Mutating an antibody Fv against a bacterial ABM domain protein

The target is an ABM domain-containing protein from bacteria: MPITRFIYITIDPADVDKAVDIWKKECGPLMIQQKGCISERLLRSRDAHEFISCSEWDSEADIEMYAHSDAHAEIVRHTRRLKGAKAEVKLYEAVT

The starting binder is an antibody Fv: VH: EVKLEESGGGLVQPGGSMKLSCVASRFPASWLTFNWVRQSPEKGLEWVAQIRTKLFNYATHYAESVKGRFTISRDDSKSSVYLQMNNLRAEDTGIYYCTGNSLANWGQGTLVTVSA VL: DIVMTQAAPSVPVTPGESVSISCRSSKSLPVTLDITFLYWFLQRPGQSPQLLIYRVNERASGVPDRFSGSGSGTAFTLRISRVEAEDVGVYYCMQQEEYPRTFGAGTKLELK

Computed backbone of the complex, before any changes:
């Protein structure tokens, strides 16, 4: 059963362009290549300071394996350049 | 969840060689980073070596105590990971565990004894 | 190398009590996106280690909610509420921030 994973990311406003660049060059490409990752997209709040990483996965098991993977670790390490960034993860299943 | 099974341990003389094997099942091995971790009464748990996936060019990392003597390798077509151990020393004695991503999954371990 | 220190080699406990196990790192472990690569493992007598807590406060699959983790920087704590007999074993903290990956020496949880 497909699972949609949202990461709600709050960052320093001064880092918006840097965050987009890091995600495009480093994070997105790693995530989309993981087993069971169907899609990934980074959404920027129109009110600034917040992003949503939105990804779709074949299963929660694939998300769990990804959470322990080197790809996830590298994504986290790349985002360390976004000082003070905070994240909240929520999982959803489509009901339509 | 991935299942890991080690084999190849036993008794070996100092200066000798031994090759450990680990077979992964229940999850495609090609998606996993593998580690070897050893355990002894004197040193407790000690991370030994890691081999990453094709995405990361099969990069390897080693504990300083084993660099130049141990070689980690993998054969994804056989769902297998290996640890070639050369020039073995008494301090290499211990139970060797194969692990998956971030040490989330552990095998049962294989005993290596280095003794005259 | 990052040295992981578990100051207590053993902790006696009565079933039903709560207990905390401490772990310190020799350098601050960074936080980004609320993630720090600090892990806890349990090794029960005669068994392989098993992952208990990952990234400070996330329970591994199948781990009861009486296990919880906390901490940041150089100081981390594993808490076990309402200890049960099956919780006996050795608890290890571990960092995966840097190579080499390093473990604490372990804290043995013993029934009084």

The site centers on the target's largely helical stretch from Glu64 to Arg80. It also includes Leu30 and Gln33 on another helix, the loop residues Gln34, Lys35 and Ala85, and a strand carrying Lys86 and Ala87. Numbering is sequential along each chain, with no antibody scheme applied.

Every complex here is modeled, and every outcome is a prediction from those models rather than a measurement. Each round mutates the best design so far, called the reference.

1. Could heavy-chain Trp31Glu and light-chain Thr32Gln give the binder a tighter hold on the target? No, the predicted hold is looser. In CDR-H1, Trp31 rests against target Gln34 and Lys35, whereas glutamate keeps only Lys35, with no salt bridge. In CDR-L1, Gln32 gains a hydrogen bond to the target's Arg80 backbone but gives up Thr79, and light-chain Pro30 loses Arg80. Lost packing may outweigh the new bond, though neither mutation can be blamed alone.

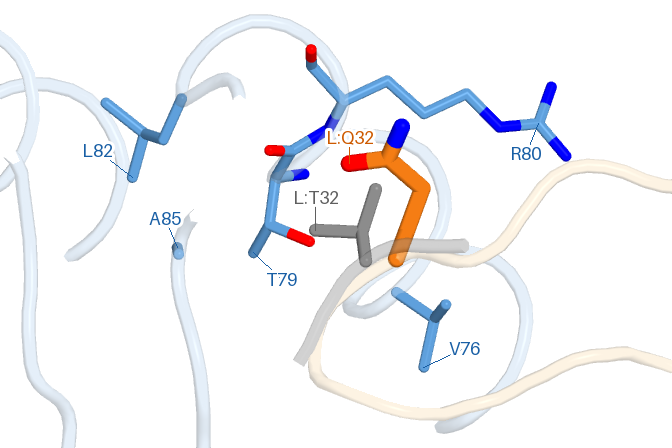
Light-chain Thr32Gln near target Thr79 and Arg80, with the old side chain gray, the new one orange and target residues blue. The close-ups each come from a single predicted structure, whose polar contacts are dashed; some don't hold up in repeat predictions, and the text doesn't count them.

2. True or false: relative to the reference, light-chain Asp34Tyr would favor binding. False; it is predicted to disfavor binding. Asp34 of CDR-L1 lies against target Lys86 and hydrogen-bonds to the Ala87 backbone. Tyrosine touches both residues but loses that bond, suggesting that a short polar side chain suits this strand better than added bulk.

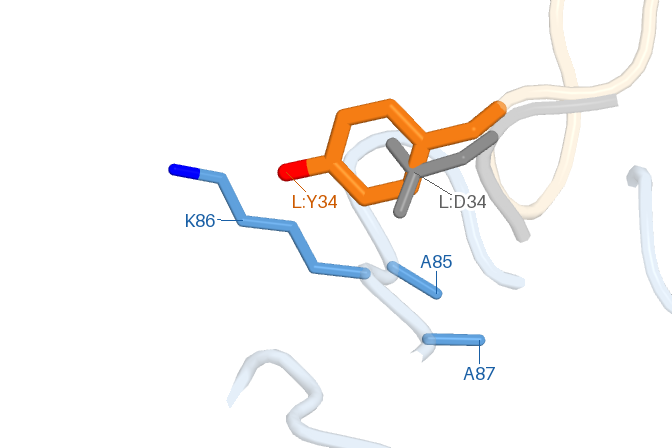
Light-chain Asp34Tyr beside target Ala85, Lys86 and Ala87.

3. Does light-chain Phe37Tyr improve complementarity with the target? No, predicted binding worsens sharply. This CDR-L1 phenylalanine covers target Ala73 and Val76, while tyrosine keeps only Ala73 and the pose moves. Heavy-chain Arg52 loses its salt bridge to target Glu74, and light-chain Pro30 and Gln96 let go of target Arg80 and Arg77, respectively. In this setting, the added hydroxyl apparently cannot be accommodated without disturbing other contacts.

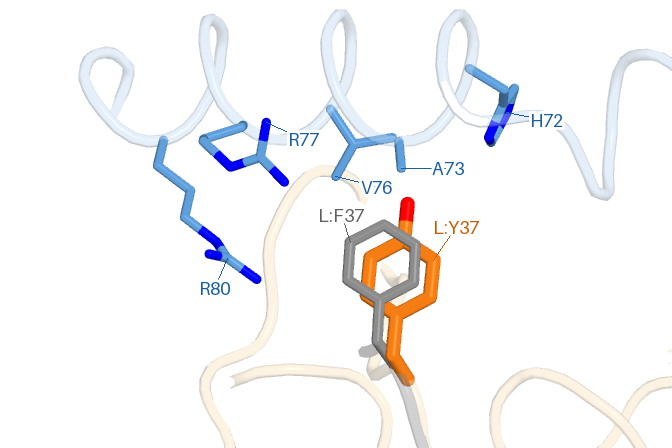
Light-chain Phe37Tyr with target His72, Ala73, Val76, Arg77 and Arg80.

4. Could light-chain Pro30Tyr and Asp34Glu tighten the hold? No, the modeled hold loosens. Tyr30 keeps proline's contact with target Arg80 and adds a hydrogen bond to its backbone, but light-chain Thr32 loses target Thr79. Glu34 only grazes target Lys86 and lacks the bond to Ala87. The mutations are not separated, but as in round 2, aspartate's short reach may matter, since keeping the charge does not keep the bond.

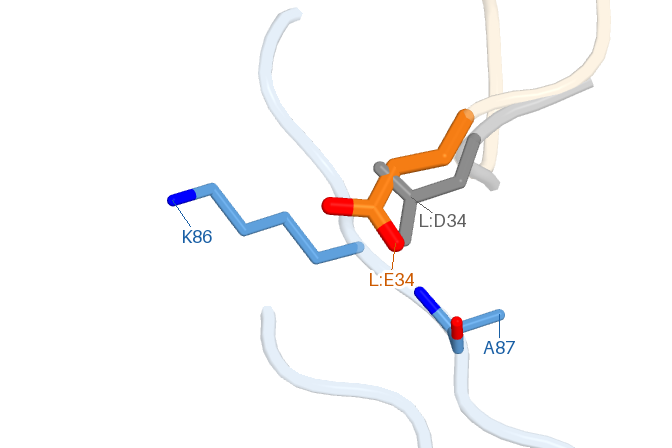
Light-chain Asp34Glu beside target Lys86 and Ala87.

5. True or false: heavy-chain Phe56Leu with light-chain Tyr54Leu would favor binding. False; the pair is predicted to disfavor it strongly. Phe56 of CDR-H2 spans target Leu30, Asp70, Ala71 and Glu74, and the framework residue Tyr54 leans on target His68. The variant cannot be placed reliably, so its contacts are unknown. Leucine may be a poor substitute for a broad, flat ring at either position or both.

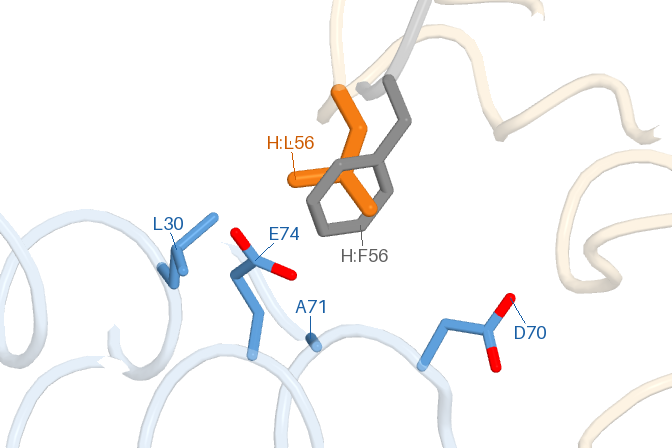
Heavy-chain Phe56Leu with target Leu30, Asp70, Ala71 and Glu74.

6. Do light-chain Tyr54Ser and Arg101Glu improve complementarity? No, predicted binding is much worse. Replacing Arg101 in CDR-L3 removes a like charge near target Arg77, but the glutamate finds no stable partner. Ser54 scarcely reaches target His68, which heavy-chain Ala104 also loses. Light-chain Arg55 trades its hydrogen bond to target His72 for one to the Ala67 backbone, and heavy-chain Leu55 picks up target Gln33. Uncovering His68 is a plausible cost, although it is not tested alone.

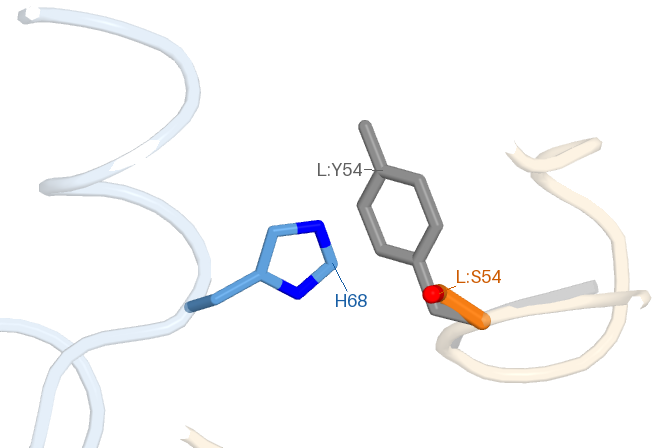
Light-chain Tyr54Ser beside target His68.

7. Could light-chain Phe37Arg give a tighter hold? No, the predicted hold is far looser, and no dependable pose emerges. A flexible, charged side chain probably suits the nonpolar patch at target Ala73 and Val76 poorly, especially with the target's own Arg77 and Arg80 nearby.

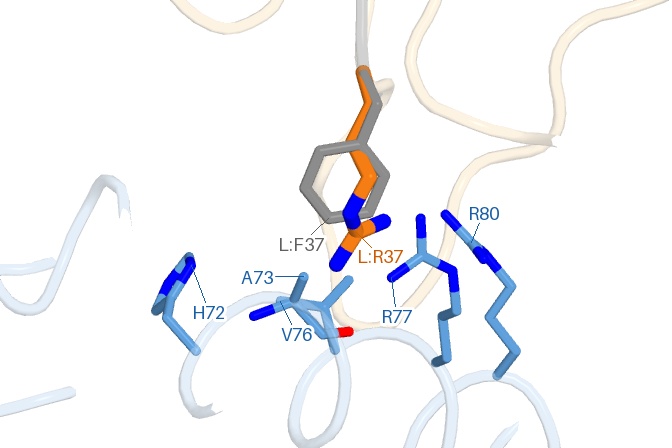
Light-chain Phe37Arg, overlaid on the reference pose, with target His72, Ala73, Val76, Arg77 and Arg80.

8. True or false: heavy-chain Asn105Val would favor binding. True, according to the prediction, and this variant becomes the reference. Asn105 of CDR-H3 only brushes target Met65, and valine has no lasting target contact. Elsewhere, heavy-chain Val2 meets Met65, while heavy-chain Ser102 exchanges packing against target His68 for a bond between their backbones. The benefit is probably indirect, perhaps through the shape of the loop.

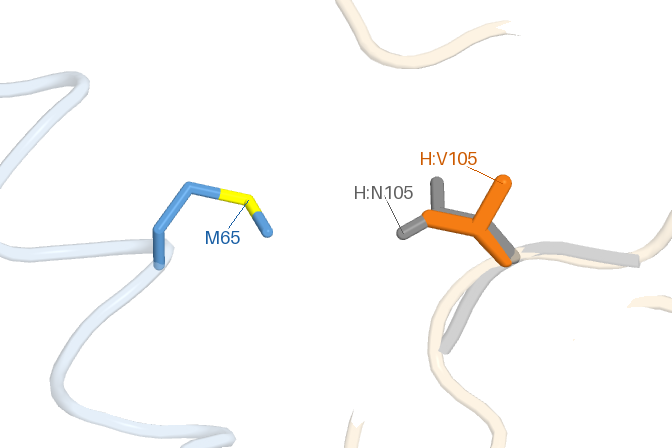
Heavy-chain Asn105Val near target Met65.

9. Do heavy-chain Ser102Gly and light-chain Arg55His improve complementarity? Yes, predicted binding improves, and both enter the reference. Glycine gives up serine's hydrogen bonds to target His68. In CDR-L2, His55 settles against target Ala67, where arginine was bonded to His72. Heavy-chain Asn101 now lies against target Met65, light-chain Ile35 meets target His72, and light-chain Ser61 bonds through its backbone to target Glu64. Heavy-chain Val2, Pro28 and Trp31 each shed some contact. Smaller side chains may let the surfaces seat better, but this round cannot divide the credit.

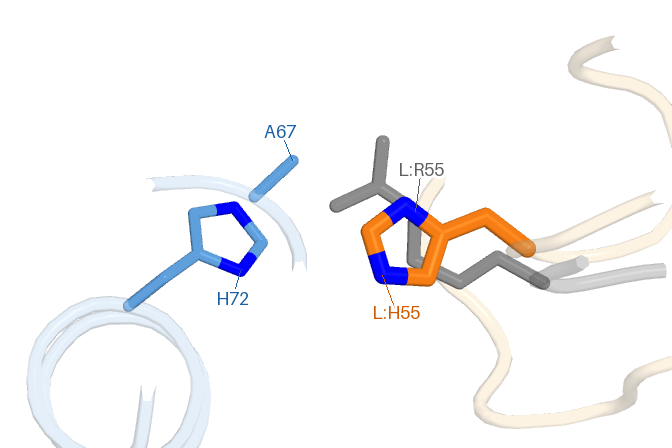
Light-chain Arg55His with target Ala67 and His72.

10. Could the reversal, light-chain His55Arg, tighten the hold? No, the computed hold is looser. Arginine recovers its packing and hydrogen bond with target His72 but leaves Ala67. This isolates the position: with heavy-chain Gly102 present, histidine is preferred, perhaps because its compact ring fits beside Ala67 without having to immobilize a long, charged side chain.

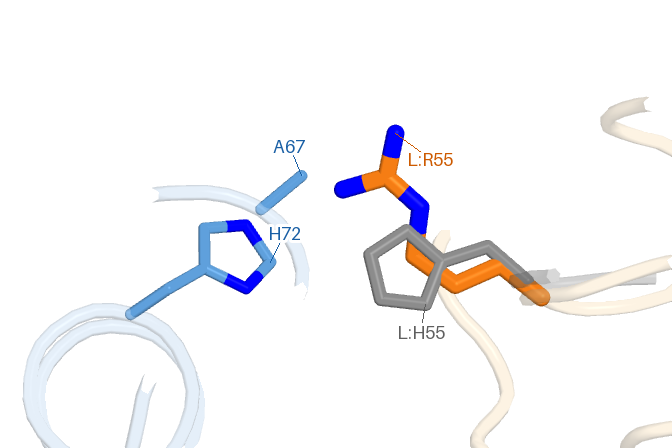
Light-chain His55Arg with target Ala67 and His72.

11. True or false: light-chain Leu33Pro with Phe37Tyr would favor binding. True in the model, and both are carried forward. Pro33 keeps leucine's contacts with target Thr79, Ala85 and Ala87 and adds Lys86. Tyr37 retains target Ala73 and Val76, lies against His72, and hydrogen-bonds to His72 and the backbone there and at Ala73. Heavy-chain Leu32 gains target Met65, and light-chain Thr32 shifts from target Val76 and Thr79 toward Ala85. The tyrosine that fares badly in round 3 now finds polar partners. Proline may reshape CDR-L1 to allow this, or the mutations kept from rounds 8 and 9 may be responsible.

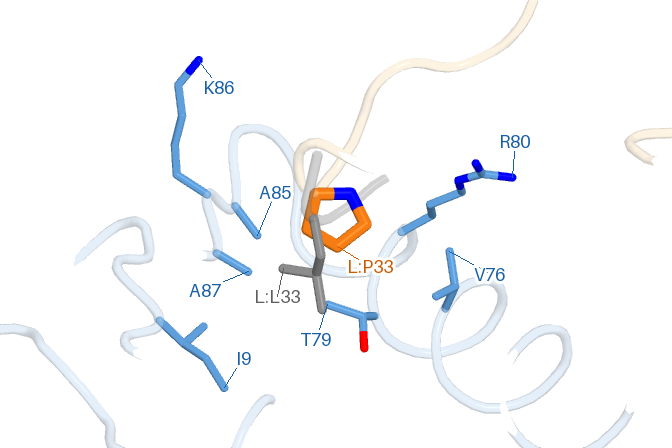
Light-chain Leu33Pro with target Thr79, Ala85, Lys86 and Ala87.

12. Does heavy-chain Gly102Phe improve complementarity? No, predicted binding worsens greatly. Glycine hardly meets target His68, while phenylalanine presses against both His68 and Ala73. Across the interface, light-chain Pro33 and Asp34 make new contacts with target Ala87, but Asp34 loses its hydrogen bond there and its contact with target Lys86, and light-chain Thr32 stops resting on target Arg80. The ring may act as a wedge that displaces CDR-L1.

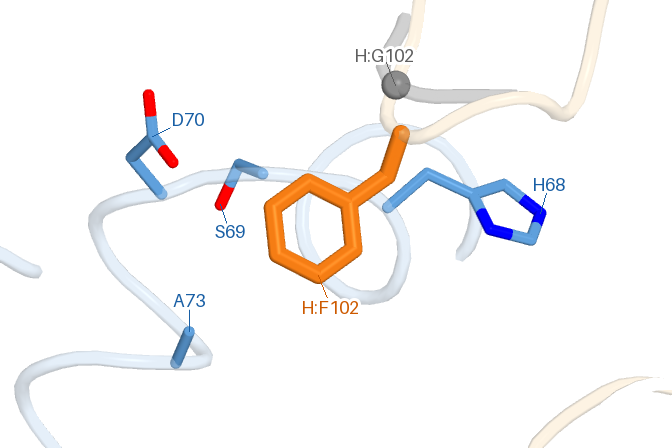
Heavy-chain Gly102Phe with target His68, Ser69, Asp70 and Ala73.

13. Could heavy-chain Gly102Arg give a tighter hold? No, the expected hold is far looser. Arginine adds packing and a backbone hydrogen bond with target His68, yet heavy-chain Leu32, Leu55 and Phe56 lose target Met65, Gln33 and Leu30, respectively. Chemically different large residues both fare badly here, which points to a shortage of room.

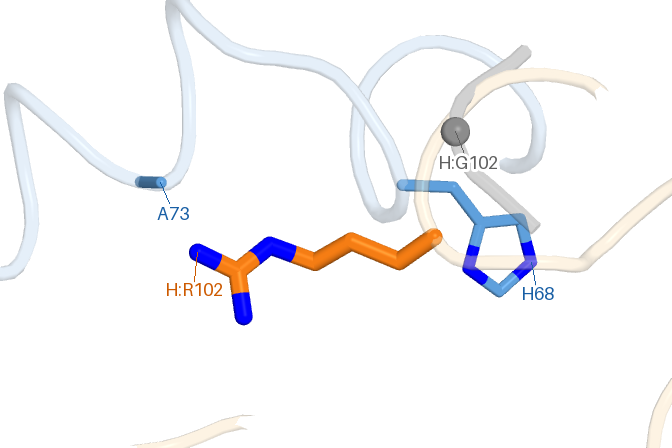
Heavy-chain Gly102Arg with target His68 and Ala73.

14. True or false: heavy-chain Leu55Phe with light-chain Tyr37Ile would favor binding. False; the model strongly disfavors the pair. Phe55 in CDR-H2 touches target Leu30 and Gln33, just as leucine does. Ile37 keeps only target Ala73, losing Val76, His72 and all of tyrosine's hydrogen bonds. Heavy-chain Leu32 and light-chain Ile35 and Tyr54 also lose contacts. Position 37 is the likelier cause, though it is not isolated.

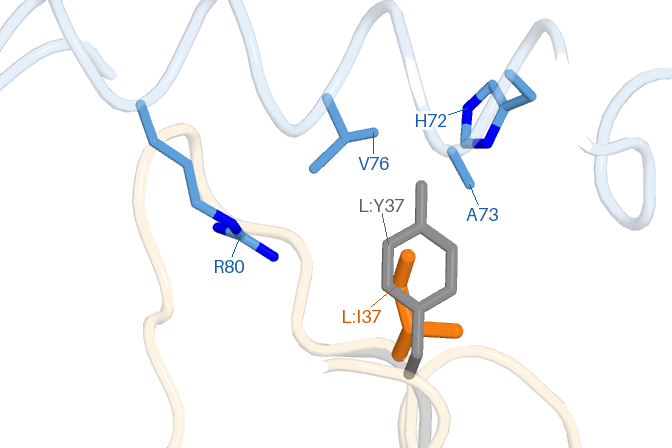
Light-chain Tyr37Ile with target His72, Ala73, Val76 and Arg80.

15. Do heavy-chain Trp31Ile and light-chain His55Leu improve complementarity? No, predicted binding is much worse. Ile31 keeps target Lys35 but loses Gln34, like the glutamate in round 1. His55 by now hydrogen-bonds to the target's Ala67 backbone, which leucine's side chain cannot do, and Leu55 only skims Ala67 and His72. Contacts with target Gln33, His72 and Lys86 also disappear elsewhere. Either mutation, or both, could account for the decline.

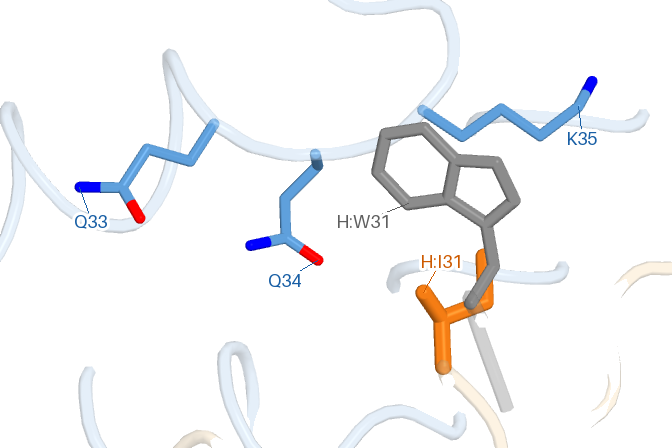
Heavy-chain Trp31Ile with target Gln33, Gln34 and Lys35.

The best design is the reference from round 11, with heavy-chain Ser102Gly and Asn105Val and light-chain Leu33Pro, Phe37Tyr and Arg55His. It is predicted to bind far better than the starting design, and its interface is modeled with confidence.

Its sequence is: VH: EVKLEESGGGLVQPGGSMKLSCVASRFPASWLTFNWVRQSPEKGLEWVAQIRTKLFNYATHYAESVKGRFTISRDDSKSSVYLQMNNLRAEDTGIYYCTGNGLAVWGQGTLVTVSA VL: DIVMTQAAPSVPVTPGESVSISCRSSKSLPVTPDITYLYWFLQRPGQSPQLLIYHVNERASGVPDRFSGSGSGTAFTLRISRVEAEDVGVYYCMQQEEYPRTFGAGTKLELK

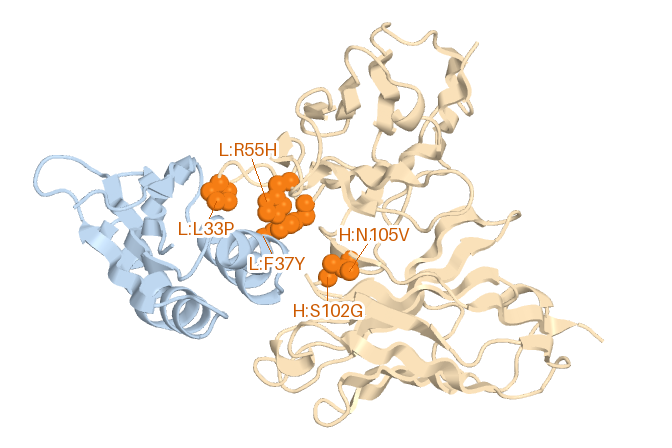
The final complex, with the target pale blue, the binder pale orange and side chains that differ from the start as orange spheres.

For this target, the predictions favor aromatic coverage supported by well-placed polar contacts. On the heavy chain, they favor keeping Trp31 against target Gln34 and Lys35, and Phe56 across target Leu30 and Ala71, although neither is tested alone. Heavy-chain Thr33 and Arg52, never mutated, engage target Asp70, and Arg52 also pairs with Glu74. In CDR-H3, the preference is for valine at 105 and for glycine over bulky residues at 102.

On the light chain, the predictions favor a short aspartate at 34 bonding to the target's Ala87 backbone, and a compact histidine at 55 beside target Ala67. They favor an aromatic ring at 37 over target Ala73 and Val76, with tyrosine helpful only in a setting where it reaches target His72, as it does alongside Pro33. Light-chain Tyr54 covers target His68, and Glu97 pairs with target Arg80. The models argue against shrinking these aromatic residues, placing arginine at light-chain 37 or 55, or gaining a local contact at the expense of the wider fit.